# Nanobody mutations at a site on a bacterial acyl carrier protein

A lone arginine stands out among the acidic side chains at this site on a bacterial acyl carrier protein. The structures and binding effects described here are all computed, and none has been measured.

Target sequence: MKQKFIERFRESLQLEDRDIHMDDEFREYEEWDSLAYLSLIAMLDEDYDLRLEEAEFRELRTVGQVYGAATGA

Starting nanobody: QVQLQESGGGLVQAGGSLRLSCAASGITISDAYPAWYRQTPGKQRERIAIIRRDGSARYVDSVKGRFTISRDDAKNTMYLQMNSLIPEDTAVYYCNLMDVGPDGVEFFWGRGTQVTVSS

The predicted pose of the binder on its target:
Amino acid sequence: MKQKFIERFRESLQLEDRDIHMDDEFREYEEWDSLAYLSLIAMLDEDYDLRLEEAEFRELRTVGQVYGAATGA
Amino acid sequence: QVQLQESGGGLVQAGGSLRLSCAASGITISDAYPAWYRQTPGKQRERIAIIRRDGSARYVDSVKGRFTISRDDAKNTMYLQMNSLIPEDTAVYYCNLMDVGPDGVEFFWGRGTQVTVSS
Repeated sequence: MKQKFIERFRESLQLEDRDIHMDDEFREYEEWDSLAYLSLIAMLDEDYDLRLEEAEFRELRTVGQVYGAATGA
Repeated sequence: QVQLQESGGGLVQAGGSLRLSCAASGITISDAYPAWYRQTPGKQRERIAIIRRDGSARYVDSVKGRFTISRDDAKNTMYLQMNSLIPEDTAVYYCNLMDVGPDGVEFFWGRGTQVTVSS
């Protein structure tokens, strides 16, 4: 479910009422830091049963790629 | 070319068991994330089981305790053992490999195999 993913993603990165687009490169968000990384990894594990290794997570650049990995969409 | 081929589907009575197989070529399953999906008519395809990088398996609640995902790296094949089947398990089952590499994420899908559980 794309809307639920966007909600969880927003919570993980502590993003306010900004628009989140699938083509966004999330590391370019002003909120991005090491805590954001750890939070996103935890969200993928807890909500989507997916535990990526660090090297694999580095290959994900956009919100849409994280969504695809999480859901298979 | 990556190809995934499911087998083992069919008609089974409620309470019965089936074992689905998915043979892969053109990709090594130990380098990817093996998963099984299913789809009923008019509904979105859902991921029901996945093997994580460390070999642990996770399941959606509706199949937990009844289904087991596994793989045989030597045969480059993944499996879904389906026990205690109920009519609600009737669906087309798809194997899937997610590959994470320099170009991001790629998904490879099988053609699907029908499982029908009669009451």

That arginine, target R51, lies in a loop with D49, L50, L52 and E53, between helices bearing D45 and E56. The nanobody's CDR1 and CDR2 face this region, while CDR3 and the framework reach the target's C-terminal end. Numbering is sequential along each chain. Mutations are always in the binder, and each mutant is compared with the incumbent, the best design so far.

## 1. D54E+G104R

D54 in CDR2 forms a salt bridge with target R51, and G104 in CDR3 grazes target E59 and Q65. The mutant is expected to be a much weaker binder. It has no reliable pose. Although both new charges suit the neighbouring target residues, the longer side chains may not fit.

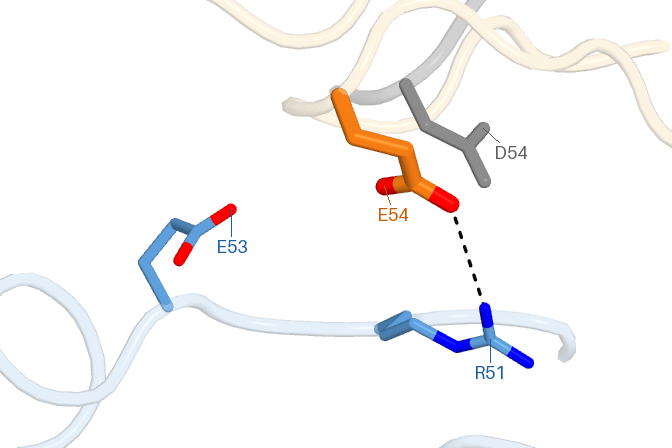
D54E near target R51 and E53, with the old side chain gray, the new one orange and target residues blue. Dashes in these pictures mark polar contacts in a single prediction; only those that persist from model to model count as bonds in the text.

## 2. D54Q+V100G

D54 pairs with target R51, while V100 in CDR3 rests against target E56. Together the mutations are predicted to be very harmful. No dependable pose emerges, perhaps because glutamine gives up the charge pair and glycine removes packing while loosening CDR3.

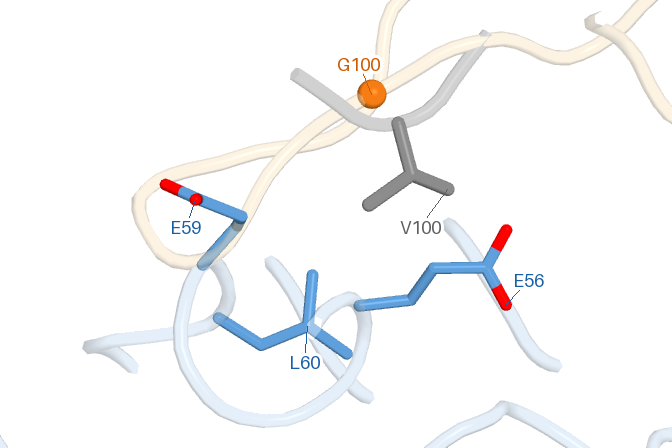
V100G, laid onto the earlier pose, near target E56, E59 and L60.

## 3. R53E+Y59F

In CDR2, R53 packs against target E53 and forms a salt bridge with target E56; Y59 only brushes target D49. This pair is predicted to destabilize the complex severely. The pose is uncertain, but placing glutamate beside two target glutamates plausibly turns attraction into repulsion.

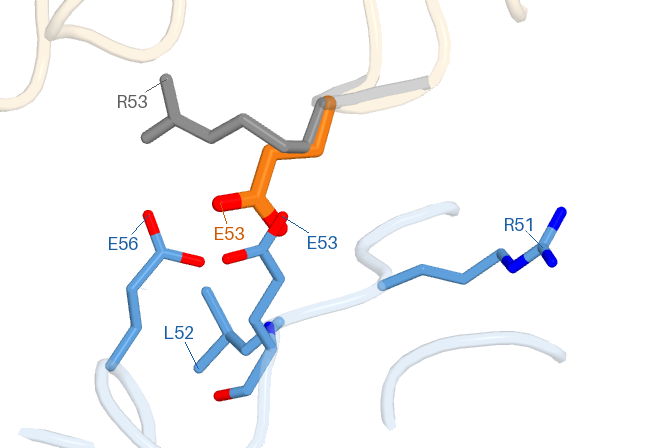
R53E, laid onto the earlier pose, near target R51, L52, E53 and E56.

## 4. P102S+F107N

In CDR3, P102 scarcely reaches target E59, and F107 lies on target G68 and G72. The mutant is predicted to bind far more tightly, and both mutations enter the incumbent.

S102 remains peripheral, while N107 keeps the G72 contact and hydrogen-bonds to the G68 backbone. Framework Y37 and Q44 gain backbone hydrogen bonds to target T71 and M1, respectively, although D54 loses its salt bridge. A small amide may suit the exposed backbone around these glycines, but serine could also help by freeing the loop.

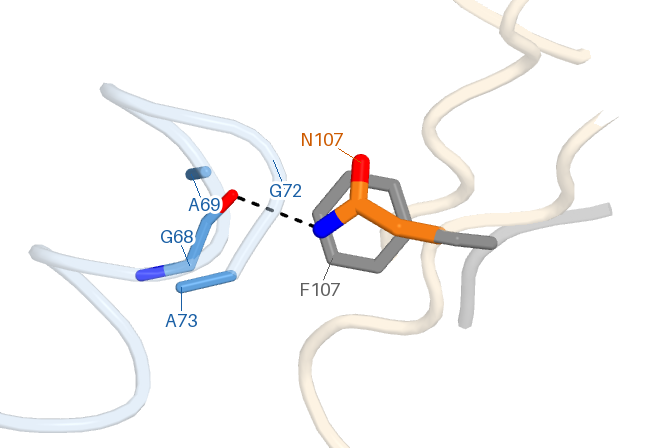
F107N near target G68, A69, G72 and A73.

## 5. G104S+V105G

G104 sits at the edge of the interface, and its CDR3 neighbour V105 packs against target L60, Q65 and A69. The change is predicted to be highly damaging. The mutant cannot be placed with confidence; losing valine's hydrophobic contact or shifting the glycine along the loop could be responsible.

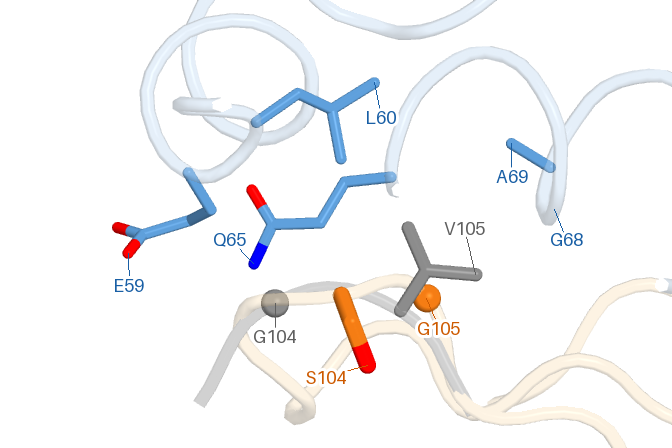
G104S+V105G, laid onto the earlier pose, near target E59, L60, Q65, G68 and A69.

## 6. R58Y+N107K

R58 in CDR2 lies against target D49, and N107 bonds to the backbone of target G68. A much weaker binder is expected. With no trustworthy pose, the cause is open: tyrosine removes a positive charge near an aspartate, and lysine may be too long to replace asparagine's bond.

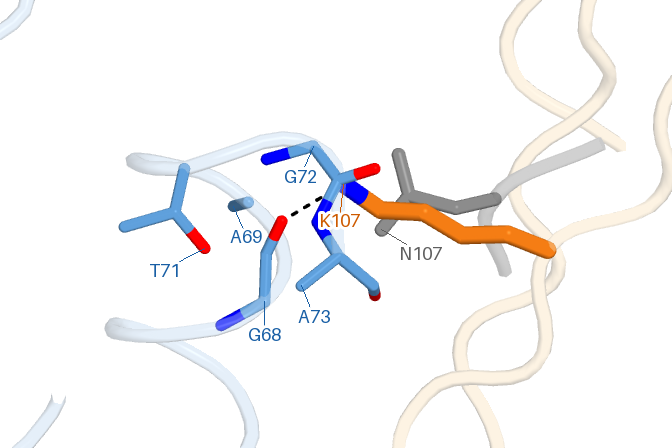
N107K near target G68, A69, T71, G72 and A73.

## 7. R52F+R53S

R52 in CDR2 forms a salt bridge with target D45 but also presses against the like-charged target R51. R53 pairs with target E56. These mutations are predicted to be harmful.

F52 packs on target D49, L50 and R51, and S53 hydrogen-bonds to target E53. Both original salt bridges vanish, though binder R58 picks up target D45. Y33 in CDR1 loses its contacts with target L50 and the R51 backbone, suggesting that the new ring may disturb its seating.

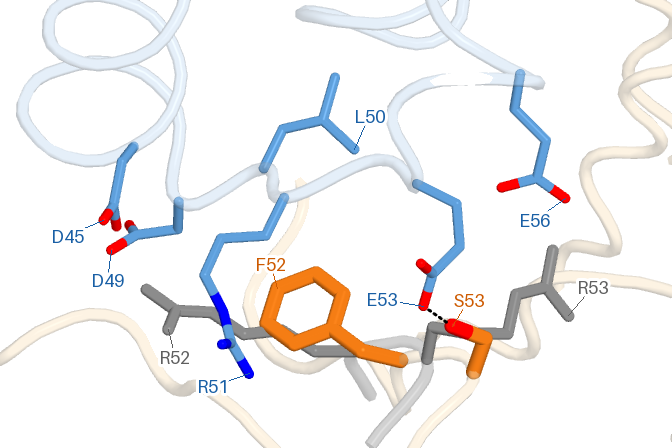
R52F+R53S near target D45, D49, L50, R51, E53 and E56.

## 8. R53S+S102P

R53 bridges to target E56, whereas S102 makes only glancing contact with target E59. The mutant is predicted to bind far more weakly. No convincing pose is found. R53S retains a pose in mutant 7, so the missing salt bridge may not be the whole explanation, and the restored proline may contribute.

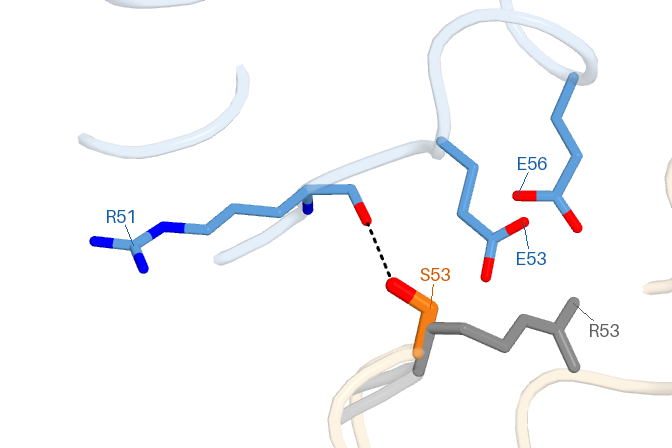
R53S near target R51, E53 and E56.

## 9. R58F+Y59S

R58 packs on target D49, which Y59 just skims. Replacing both is predicted to destabilize the complex greatly.

F58 still meets D49, but S59 has no persistent target contact. Binder Y37 loses its bond to target T71, and V105 leaves target Q65. An uncharged ring is probably a poorer partner for aspartate, and removing the tyrosine may unsettle the nanobody itself.

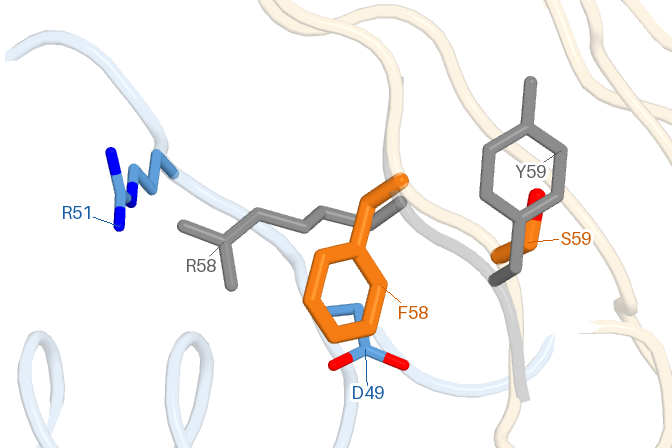
R58F+Y59S near target D49 and R51.

## 10. G104P+N107F

G104 lies loosely beside target E59 and Q65, while N107 contacts target G68 and G72. The combination is predicted to be very damaging. It yields no reliable pose. Phenylalanine cannot make asparagine's hydrogen bond, and proline may forbid a backbone turn that glycine allows.

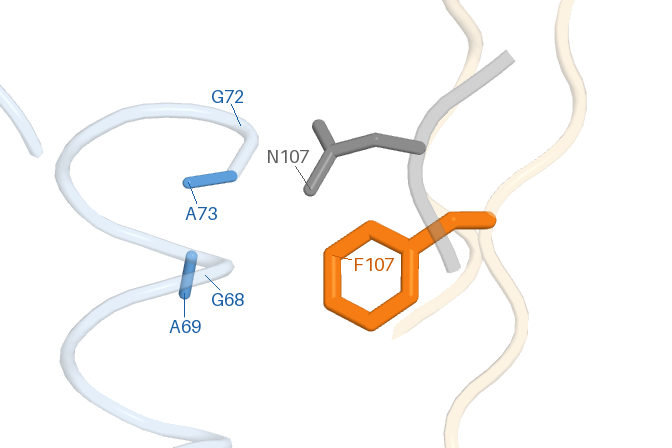
N107F near target G68, A69, G72 and A73.

## 11. Y59F+V100H

Y59 is marginal to target D49, and V100 packs against target E56. This mutant is expected to be a far weaker binder. Its pose is unresolved, so contacts offer no explanation. Histidine may fit poorly, but Y59F also appears in mutant 3 and cannot be assumed harmless.

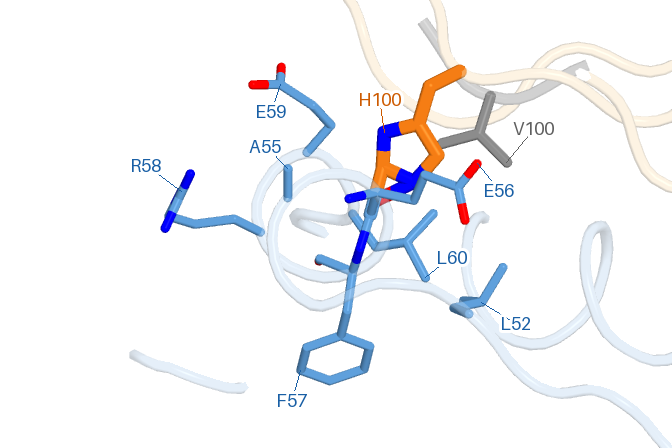
V100H near target L52, E56, E59 and L60.

## 12. Y33S+N107E

Y33 packs on target L50, L52 and E56, and hydrogen-bonds to E56 and the R51 backbone. N107 bonds to the backbone of target G68. The predicted effect is severely harmful.

The nanobody adopts a different pose, with S33 bonding to the backbone of target S34 and E107 making no lasting contact. Serine probably cannot replace the aromatic anchor, and glutamate cannot donate a hydrogen bond to a backbone carbonyl.

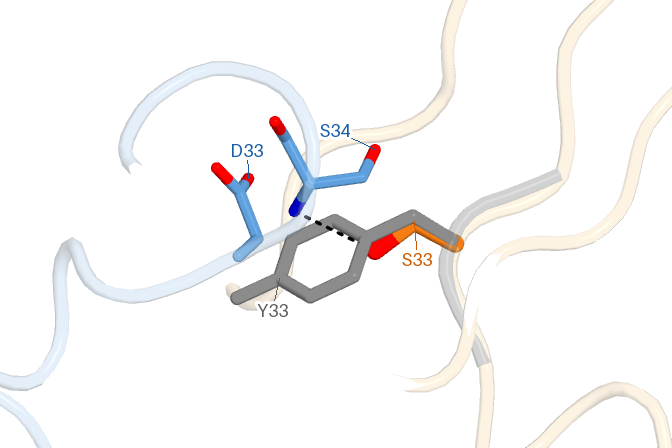
Y33S, with the old binder laid onto the new pose, near target D33 and S34.

## 13. R52N+V100I

R52 pairs with target D45 at the price of crowding target R51, and V100 touches target E56. The pair is predicted to be advantageous, and both mutations join the incumbent.

N52 hydrogen-bonds to the backbone of target D49 and R51 and packs on L50 and R51. I100 extends its packing to target E59. Binder D54 regains its salt bridge with R51 and binder R58 engages target D45, although the framework bonds to target T71 and M1 disappear. Relief of repulsion, new backbone bonds and fuller packing may all contribute.

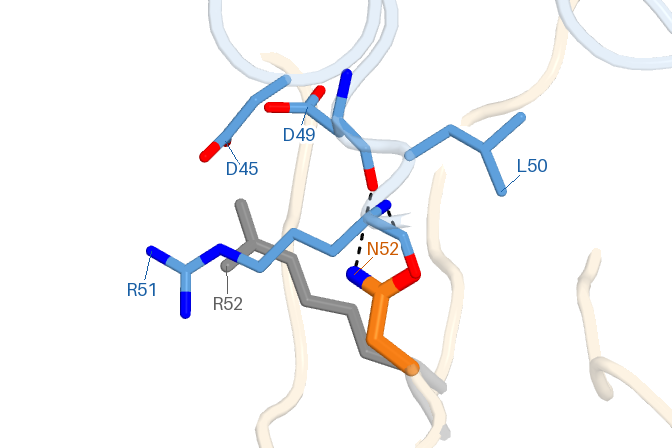
R52N near target D45, D49, L50 and R51.

## 14. Y33W+M98A

Y33 combines packing on the target loop with two hydrogen bonds, and M98 in CDR3 contacts target L50 and A69. The mutant is predicted to bind more weakly.

W33 preserves the packing but makes neither bond, and A98 no longer holds a target contact. Binder V105 gains packing on target L60 and Q65, which apparently cannot offset losing the hydroxyl and the long hydrophobic side chain.

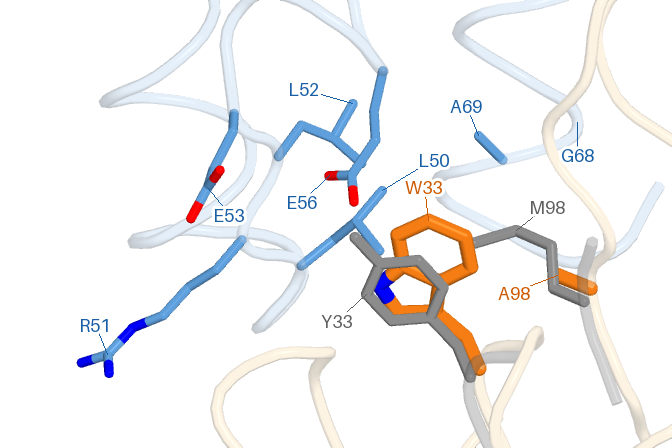
Y33W+M98A near target L50, R51, L52, E53, E56, G68 and A69.

## 15. N52R+S102P

N52 bonds to the backbone of target D49 and R51, while S102 barely meets target E59. Restoring both starting residues is predicted to destabilize the complex.

R52 recovers its salt bridge with target D45 and its unfavourable proximity to R51, while binder R58 loses D45. The two arginines seem to compete for one aspartate. P102 stays peripheral, though an effect on loop shape remains possible.

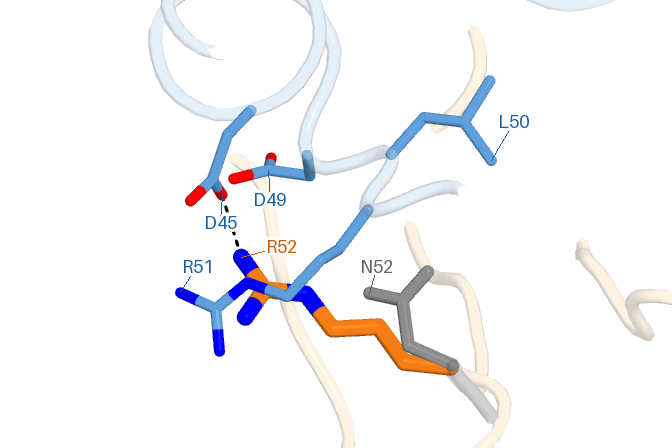
N52R near target D45, D49, L50 and R51.

## 16. R58N+Y59V

R58 now forms salt bridges with target D45 and D49 and bonds to the D45 backbone, despite lying near target R51. Y59 grazes D49. The mutant is expected to be a weaker binder.

N58 retains only packing on D49, and V59 remains marginal. Binder S56 gains a hydrogen bond to target R51, while Y33 loses target L52. Losing both salt bridges is the likeliest cause.

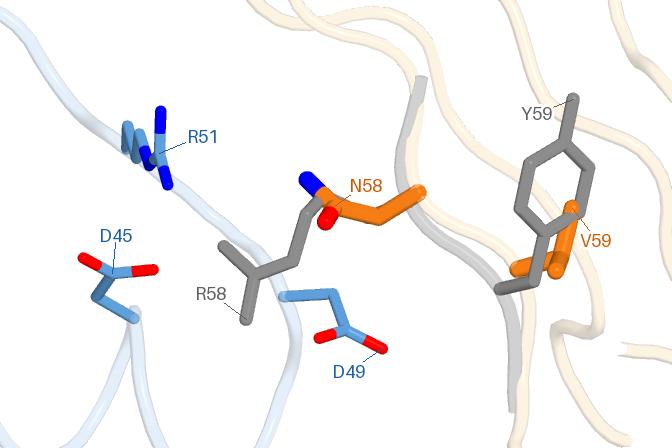
R58N+Y59V near target D45, D49 and R51.

## What the predictions favor

The best design is mutant 13, carrying R52N+V100I+P102S+F107N. It has a confidently modelled interface and is predicted to bind far more tightly than the starting nanobody.

Final nanobody: QVQLQESGGGLVQAGGSLRLSCAASGITISDAYPAWYRQTPGKQRERIAIINRDGSARYVDSVKGRFTISRDDAKNTMYLQMNSLIPEDTAVYYCNLMDIGSDGVENFWGRGTQVTVSS

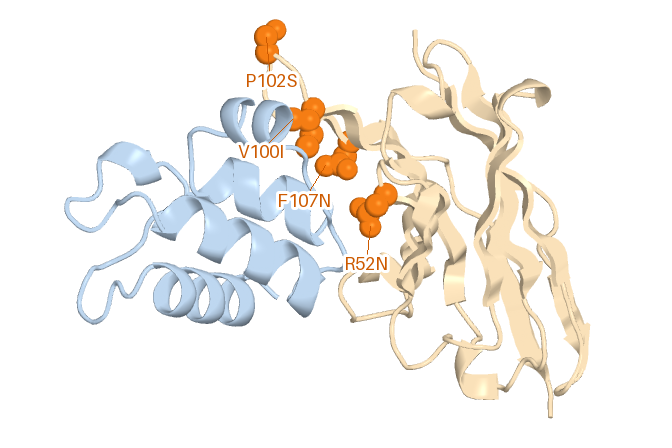
The final complex, with the target pale blue, the binder pale orange and side chains that differ from the start as orange spheres.

Because mutations come in pairs, individual preferences are inferences. Around the target loop, the predictions favor binder Y33 for both packing and hydrogen bonding, and a small neutral amide at 52 to engage the backbone. Charges appear best matched locally: binder R53 to target E56, binder R58 to target D45 and D49, and binder D54 to target R51.

In CDR3, the favored residues are hydrophobic M98, I100 and V105, with serine at 102 and glycine at 104. Compact, polar N107 suits the target's C-terminal end, although in the final model it only packs on G72. Framework Y37 adds packing there, and binder R47 bonds to the backbone of target Y48, A69 and A70.

The predictions argue against an arginine at binder position 52, removing the charges at 53, 54 or 58, and shrinking the hydrophobic contacts. Replacing G104 or Y59 also warrants caution: both hardly touch the target, yet every mutant altering either is predicted to bind more weakly.